# Mutations at the interface between an antibody Fv and a bacterial elongation factor-like protein

The surface this antibody Fv covered on its target, a bacterial translation elongation factor-like protein, consisted of a histidine-bearing loop and the neighbouring strands, with a mix of nonpolar and charged side chains. All structures and binding changes described here were computed, and none was measured in the lab.

Target sequence: MAETKVGTIKHYYDHIGVGVLEVSKTVKVGDKIHLKGKVTDFTQEVSSMQSEHKDIDSAKAKEIVGLKTDQQVEEKDEVFKVG

Starting Fv: VH: QVQLVQSGAEVKKPGASVKVSCKASGYTSTKYIIHWVRQAPGQGLEWMGRIIFNPGYTKYAPRLQDRVTMTRDTSTSTVYMELSSLRSEDTAVYYCARFKFFEPNGMDVWGQGTTVTVSS VL: DVVMTQSPLSLPVTLGQPASISCKSSQSLLDGVGNSLLNWFQQRPGQSPRRLIYKASNRSSGVPDRFSGSGSGTDFTLKISRVEAEDVGVYYCMQSLQTPLTFGQGTRLEIK

Structure prediction before any mutation:
Amino acid sequence: MAETKVGTIKHYYDHIGVGVLEVSKTVKVGDKIHLKGKVTDFTQEVSSMQSEHKDIDSAKAKEIVGLKTDQQVEEKDEVFKVG
Amino acid sequence: QVQLVQSGAEVKKPGASVKVSCKASGYTSTKYIIHWVRQAPGQGLEWMGRIIFNPGYTKYAPRLQDRVTMTRDTSTSTVYMELSSLRSEDTAVYYCARFKFFEPNGMDVWGQGTTVTVSS
Amino acid sequence: DVVMTQSPLSLPVTLGQPASISCKSSQSLLDGVGNSLLNWFQQRPGQSPRRLIYKASNRSSGVPDRFSGSGSGTDFTLKISRVEAEDVGVYYCMQSLQTPLTFGQGTRLEIK
Repeated sequence: MAETKVGTIKHYYDHIGVGVLEVSKTVKVGDKIHLKGKVTDFTQEVSSMQSEHKDIDSAKAKEIVGLKTDQQVEEKDEVFKVG
Repeated sequence: QVQLVQSGAEVKKPGASVKVSCKASGYTSTKYIIHWVRQAPGQGLEWMGRIIFNPGYTKYAPRLQDRVTMTRDTSTSTVYMELSSLRSEDTAVYYCARFKFFEPNGMDVWGQGTTVTVSS
Repeated sequence: DVVMTQSPLSLPVTLGQPASISCKSSQSLLDGVGNSLLNWFQQRPGQSPRRLIYKASNRSSGVPDRFSGSGSGTDFTLKISRVEAEDVGVYYCMQSLQTPLTFGQGTRLEIK
């Protein structure tokens, strides 16, 4: 399947299951994403994102947002939109 | 007016299990995480694990992962912590505490604590 | 595991005088965006812990301004500018950078 890079993980808070995503291309709640890195390789749906203490439906280039992740991720892991 | 209300004190024998509840009230969202922390008599605080309320994902302290289970009931906004194979050193006050879904600095709300006494 | 070391463990203080509590972590508490994930809690006798400070220096709502936090990375300090009788209790630092979340041993503040 074709994949487009939408961002990079800047940090992971494992005690709350949230990755800090630096966005390079638009990603939306409901998108299917593939998270990849040195030890990371899984897909998930974007279920929840937050910016500035508020839930958001869409994250745009150059934004830094909280992304709920289904599994552990690491700094510098890359995030791709699938399809 | 956000509150966490825990179940009452428990007295158990070694080898038994205990299940402590923590009910959230005053919340309008299911986007929170409950952490469990215990404090043995005269001792400091020990983190036990956390459950992300929705959809129920858990992570446990490695020292306890074989004996602790955390679950939740979405219909009652209640989280449960169950500790099995109890030993006398499990005698402690057990607290639940909250993190907001996207706030890495949490425990801004604590339950009142539940005393669990394990004695022969 | 991140080890949190508090000093002193016992802190007798005269009313109205300042108090200072040190907390050191075995590794940096900086996250990937530059925040120090260090929290301070107060536990009054017979009560649940109460958060005083988050992100090293941010006071929680309702906490008097005589409480302040400072530090970054591995070295952190909680200061009380003028100790009051209600400040008696045990103070804990906690890191929230990674699991398992870990606390310092506690500092017992007493009035003398």

Numbering is sequential along each chain, and antibody residues are labelled heavy or light. Each variant was made from and compared with the parent sequence, meaning the best design up to that point.

## Heavy I33K and F102N

Heavy I33 in CDR-H1 rested against target I16, while heavy F102 in CDR-H3 lay across target V18, S48, M49, Q50, G66 and L67. When binding of this variant was modelled, the result was a large loss relative to the parent sequence.

The complex could not be placed reliably. Putting a charge beside isoleucine and removing a broadly packed ring could each have been costly, but their effects were not separated.

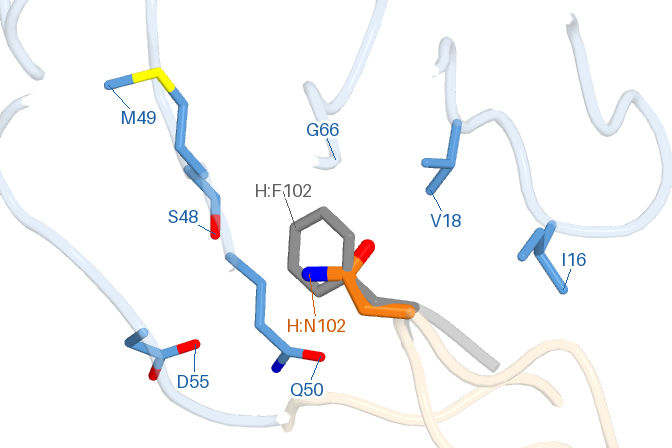
Heavy F102N, laid onto the parent's pose near target V18, M49 and Q50, with the old side chain gray, the new one orange and target residues blue. Dashes in these pictures mark polar contacts in a single prediction; the description keeps to bonds found in a majority of the models.

## Heavy Y57F and F102I

Heavy Y57 in CDR-H2 only grazed target D70. Here it lost its hydroxyl, while heavy F102, on the strand patch, became isoleucine. The predicted effect on binding was strongly negative.

Again no dependable pose emerged. Hydrophobicity alone may not replace a flat ring at heavy 102, although neither variant changed that position by itself.

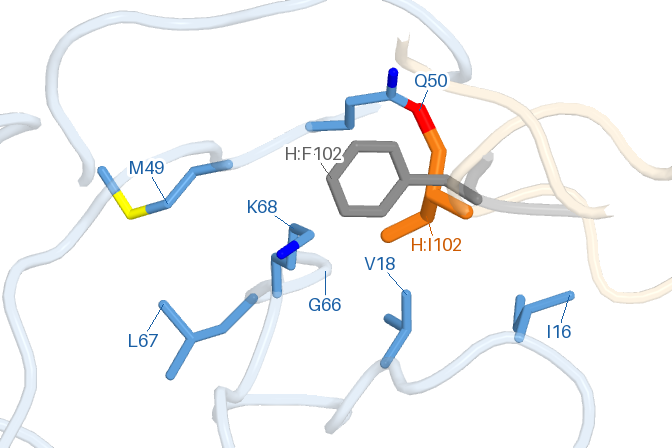
Heavy F102I with target V18, M49, Q50 and L67.

## Heavy P55D and F101Q

Heavy P55 in CDR-H2 had no consistent contact, and heavy F101 in CDR-H3 leaned on target K68. In predicted binding, the variant outperformed the parent sequence, and both mutations were carried forward.

Heavy D55 formed a salt bridge with target K68, despite lying near the like-charged target D70. Heavy Q101 still packed against that lysine and added a hydrogen bond to the backbone of target I16. Either polar contact, or both, could account for the gain.

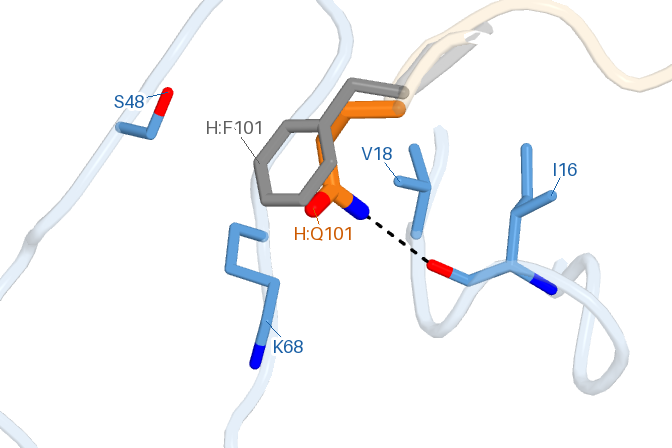
Heavy F101Q with target I16, V18, S48 and K68.

## Heavy F99I

Heavy F99 in CDR-H3 touched target H15 and I16. With isoleucine there, computed affinity was neither appreciably raised nor lowered, and the parent sequence stood.

Heavy I99 reached only target I16. Heavy R50 and P104 lost hydrogen bonds to target H15, and heavy E103 lost its bond to target H53. A new bond from the heavy N105 backbone to target H15 may have partly compensated.

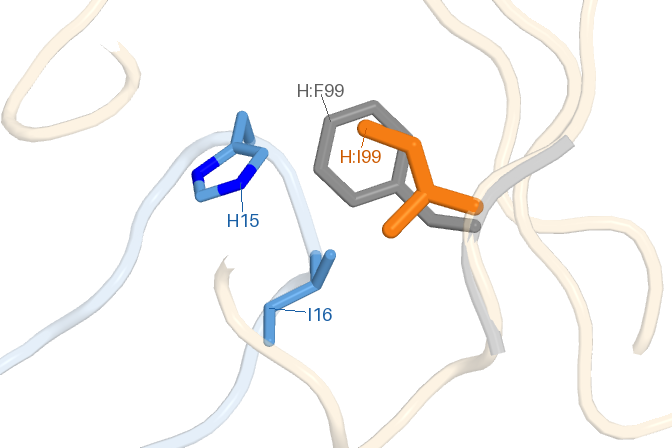
Heavy F99I beside target H15 and I16.

## Heavy I52Y and E103F

Heavy I52 in CDR-H2 lay against target K68, and heavy E103 in CDR-H3 hydrogen-bonded to target H53. Making both aromatic seemed, in the prediction, to strongly disfavor complex formation.

There was no trustworthy pose to inspect. Crowding by the rings or loss of the histidine's partner might have been responsible.

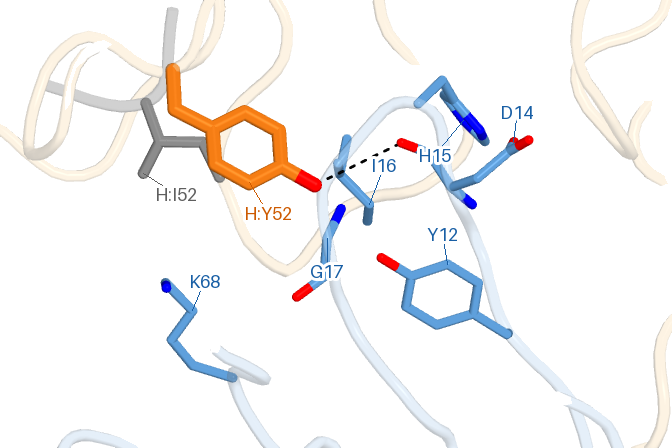
Heavy I52Y with target H15, I16, G17 and K68.

## Heavy I33V

This mutation trimmed a methyl group from the CDR-H1 residue contacting target I16. It was predicted to strengthen binding, and valine entered the parent sequence.

Heavy V33 still met target I16, while heavy K31 lost a hydrogen bond to target S48. The contacts did not explain the gain, though the smaller side chain may have fitted more easily against the loop.

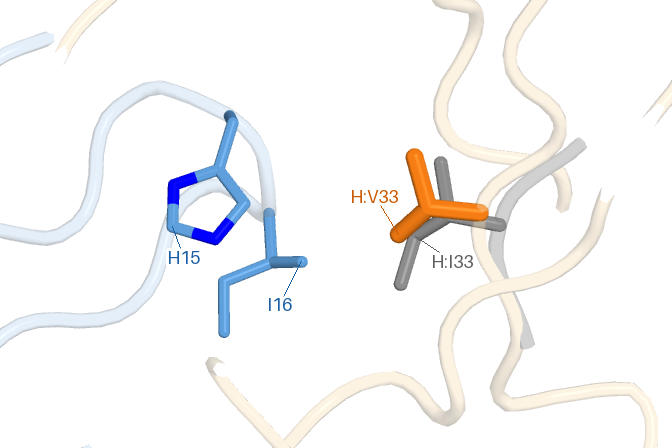
Heavy I33V beside target H15 and I16.

## Light S96R and L97Y

In CDR-L3, light S96 packed against target H15 and bonded to it through its own backbone, while light L97 brushed target H11. Modelling this variant's binding gave a large loss relative to the parent sequence.

Light R96 still touched target H15 but without the hydrogen bond, and light Y97 settled against target H11. The light G32 backbone lost its bond to target H11, and heavy I52 came off target K68. The added bulk probably disturbed the close backbone approach to both histidines.

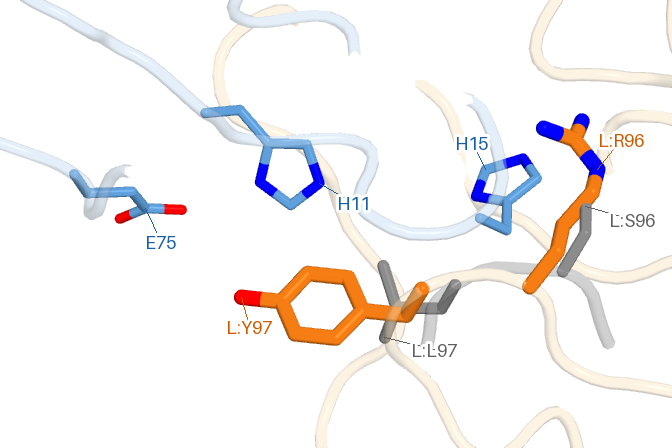
Light S96R and L97Y with target H11, H15 and E75.

## Heavy N54D

Heavy N54 in CDR-H2 made no lasting contact with the target. The computed effect of aspartate on binding was essentially neutral, and it was not kept.

Heavy D54 just reached target K68, while heavy I52 lost its packing there. With heavy D55 already paired to the lysine, another acid may have had little to add.

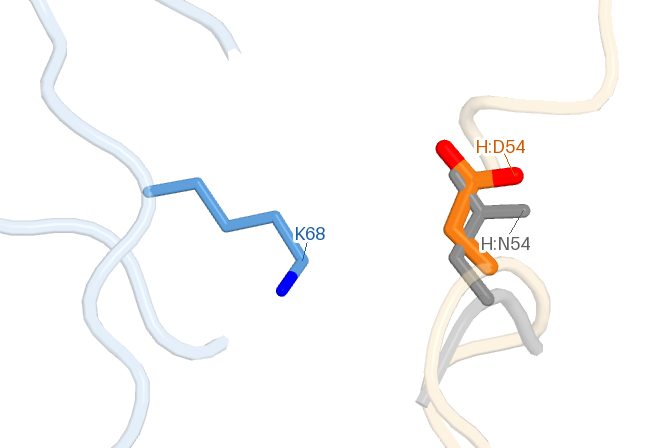
Heavy N54D near target K68.

## Heavy Y57R

By this stage heavy Y57 was packing against target D70. The arginine variant surpassed the parent sequence in predicted binding and replaced it.

Heavy R57 kept that packing and hydrogen-bonded to the backbone of target T69 and D70. Arginine's long reach and hydrogen-bond donors suit exposed loop carbonyls. This apparently outweighed its proximity to the positive target K68 and the loss of heavy I52 packing on that lysine.

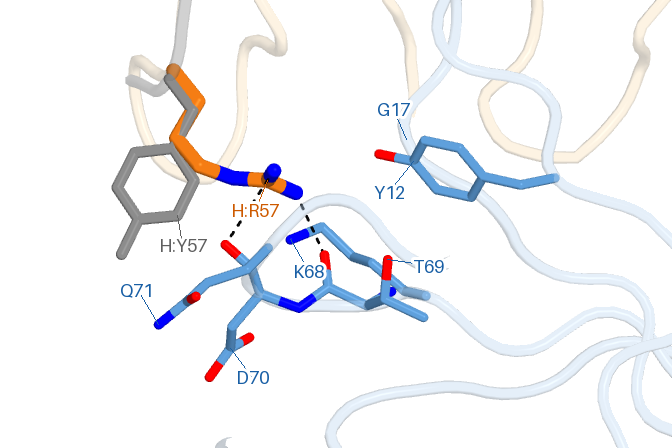
Heavy Y57R with target K68, T69, D70 and Q71.

## Heavy K31R and E103T

Heavy K31 in CDR-H1 packed against target D55 and formed a salt bridge with it, and heavy E103 bonded to target H53. With both mutated, modelled affinity was lowered.

Heavy R31 preserved the lysine's contacts, and heavy K59 gained packing on target D14, but heavy T103 merely skimmed target I16 and H53. The missing hydrogen bond was the likelier cause, although it was not isolated.

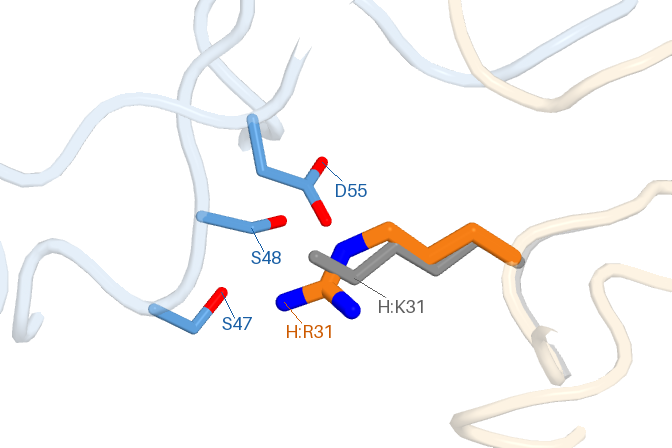
Heavy K31R with target S47, S48 and D55.

## Heavy N54D again

Heavy N54, still without a steady partner, was mutated in a parent that now carried heavy R57. Aspartate seemed to leave predicted complex formation about unchanged, so asparagine stayed.

As before, heavy D54 made only glancing contact with target K68, presumably too little for the opposite charges to matter.

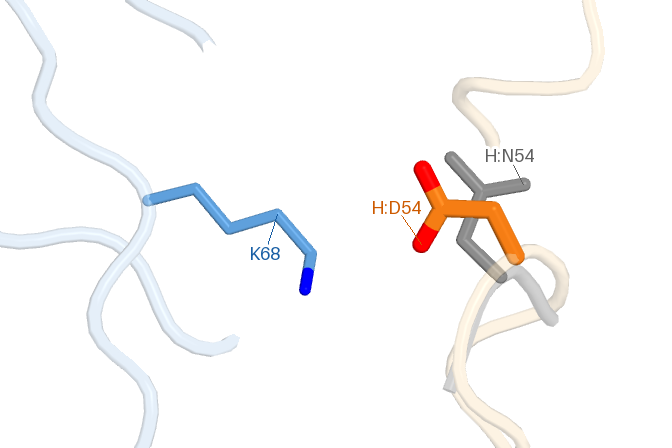
Heavy N54D and target K68.

## Heavy F99H

Histidine replaced the phenyl ring lying against target H15 and I16. The mutation was predicted to weaken binding greatly.

Heavy H99 touched only target I16. Target H15 lost its packing with light S96 and its backbone bond with heavy H35, though it gained one with heavy R50, and heavy K31 bonded to target S48. Since isoleucine had been tolerated, losing phenylalanine was not a sufficient explanation. The imidazole may have unsettled the residues around target H15.

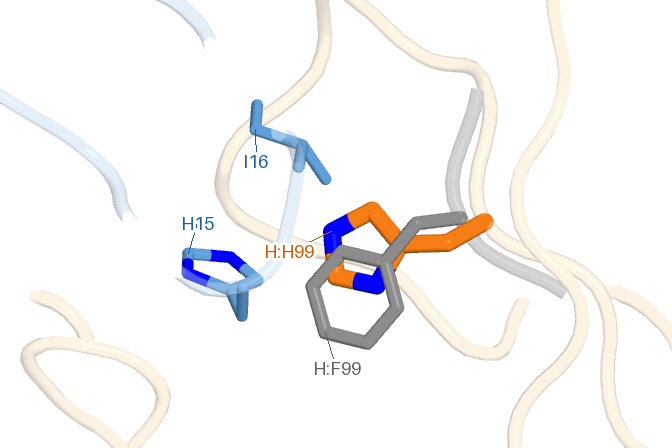
Heavy F99H beside target H15 and I16.

## Light V33Y

Light V33 in CDR-L1 sat just within reach of target Y13 and V20. Binding computed for the tyrosine variant showed a loss relative to the parent sequence.

The ring packed against target V20 and I64, but the light G32 backbone bond to target H11 disappeared. Accommodating tyrosine may have shifted the loop at a cost that the extra packing did not repay.

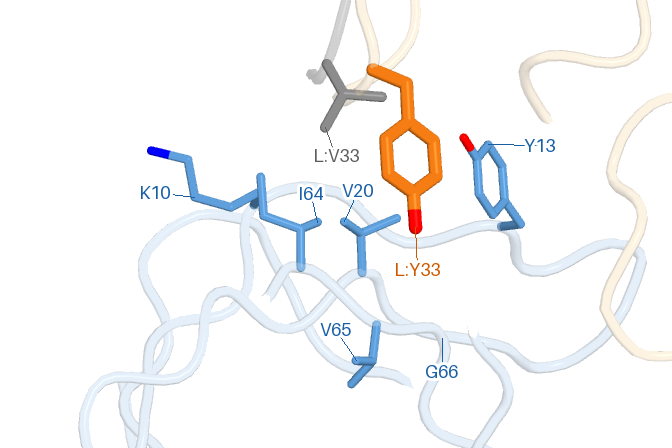
Light V33Y with target Y13, V20 and I64.

## Heavy R57K and light G32S

Heavy R57 held the backbone of target T69 and D70, and light G32 in CDR-L1 bonded to target H11. The pair's predicted effect on binding was roughly neutral, and neither mutation was retained.

Heavy K57 kept the packing and bond at target D70 but released T69, and heavy I52 returned to target K68. Light S32 hydrogen-bonded to target H11 and the backbone of target K10. Both changes may have been harmless, or they may have offset each other.

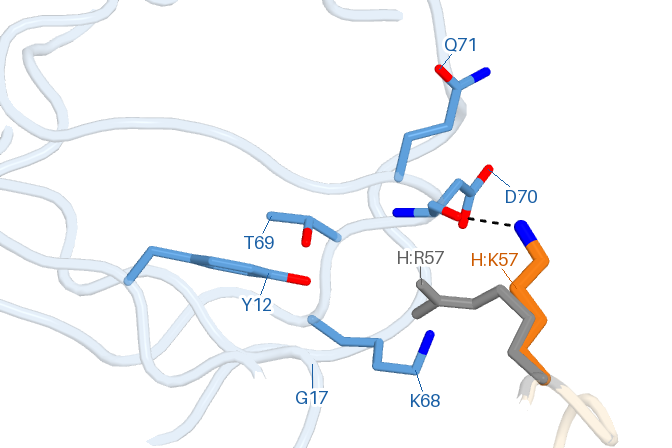
Heavy R57K with target K68, T69 and D70.

## Light D31P and L97A

Light D31 in CDR-L1 lay against target H11 and Y13 and hydrogen-bonded to the tyrosine, whereas light L97 scarcely met target H11. The variant underperformed the parent sequence in modelled binding.

Light P31 retained the packing without the hydrogen bond, light A97 had no stable contact, and light G32 again lost its bond to target H11. The missing polar contacts were a plausible cause, though the alanine could have contributed.

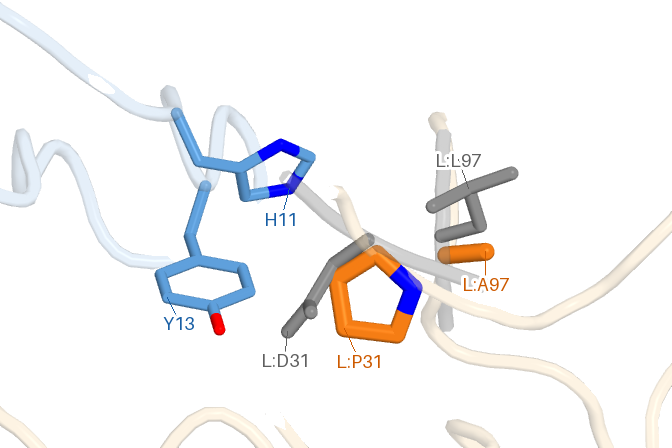
Light D31P and L97A with target H11 and Y13.

## Light V33T and T99R

Light V33 lay at the fringe of target Y13 and V20. Light T99 in CDR-L3 hydrogen-bonded to target D14 and packed against both D14 and H15. With the two mutations, expected affinity was lowered.

Light T33 packed against target V20. Light R99 formed a salt bridge with target D14 but gave up the contact with H15, and heavy K59 lost its own bridge to that aspartate. Arginine thus appeared to displace an existing partner while sacrificing threonine's close fit.

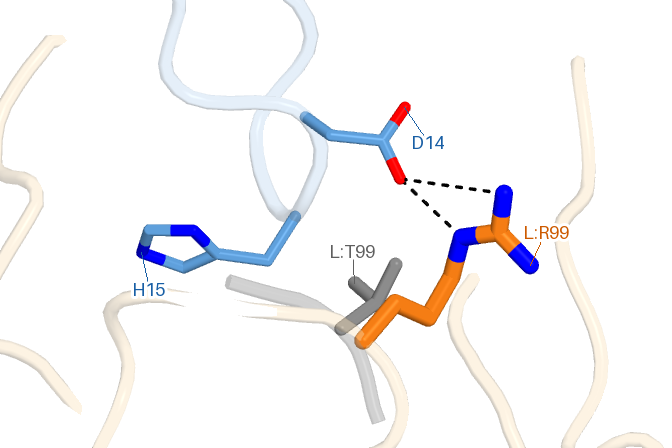
Light T99R beside target D14 and H15.

## Heavy F99E

This mutation put an acid in place of the ring contacting target H15 and I16. It seemed to leave modelled complex formation largely unaffected, and phenylalanine was retained.

Heavy E99 packed against target I16 and hydrogen-bonded to target H15. That histidine also gained a bond with heavy R50 but lost those with heavy H35 and P104, and heavy Q101 came off target K68. The gains may have balanced the losses. Because the heavy H35 bond vanished here too, its loss alone could not explain the heavy F99H result.

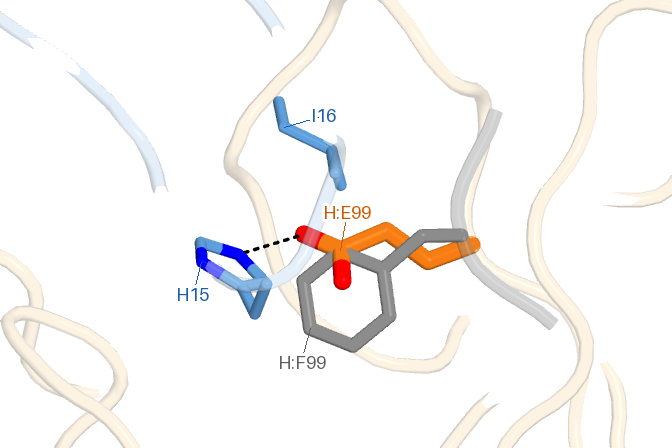
Heavy F99E beside target H15 and I16.

## The design with heavy I33V, P55D, Y57R and F101Q

The best design carried these four heavy-chain mutations and an unchanged light chain. Its predicted binding was far better than that of the start, and its interface was modelled with confidence.

Final Fv: VH: QVQLVQSGAEVKKPGASVKVSCKASGYTSTKYVIHWVRQAPGQGLEWMGRIIFNDGRTKYAPRLQDRVTMTRDTSTSTVYMELSSLRSEDTAVYYCARFKQFEPNGMDVWGQGTTVTVSS VL: DVVMTQSPLSLPVTLGQPASISCKSSQSLLDGVGNSLLNWFQQRPGQSPRRLIYKASNRSSGVPDRFSGSGSGTDFTLKISRVEAEDVGVYYCMQSLQTPLTFGQGTRLEIK

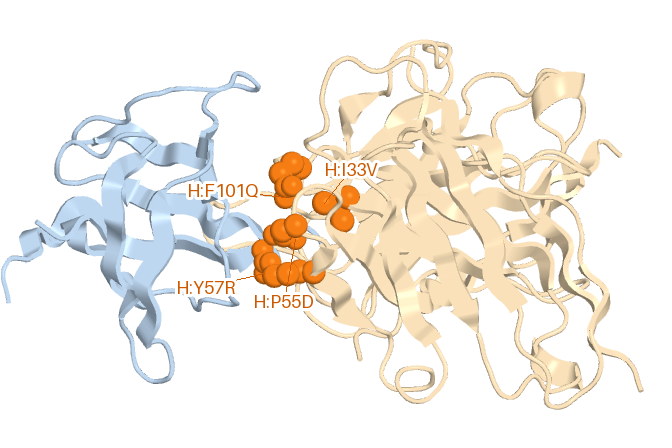
The whole final complex, with the target pale blue, the binder pale orange and the side chains that differ from the start as orange spheres.

## What this target wants from a binder

The predictions favored a close enclosure of the target's D14, H15 and I16 loop. Heavy H35 and R50 bonded to its backbone, heavy K59 paired with its aspartate, and small polar residues at light 96 and 99 completed the fit. At heavy 33, valine suited target I16 better than isoleucine did. Heavy 99 accepted phenylalanine, isoleucine or glutamate, but histidine fared badly, for reasons the contacts left unclear.

On the strands, the favored designs kept the aromatic heavy F102, although it was only ever mutated alongside another position. Around it the predictions preferred matched polar groups: aspartate at heavy 55 together with glutamine at heavy 101 by target K68, arginine or perhaps lysine at heavy 57 for the backbone near target D70, and glutamate at heavy 103 for target H53.

On the light-chain side, they favored preserving the hydrogen bonds from light 31 and 32 to target Y13 and H11. The changes to avoid were those that bought a contact at the expense of an existing one, such as bulky residues at light 33 or at light 96 and 97 together, or an arginine competing for the already paired target D14.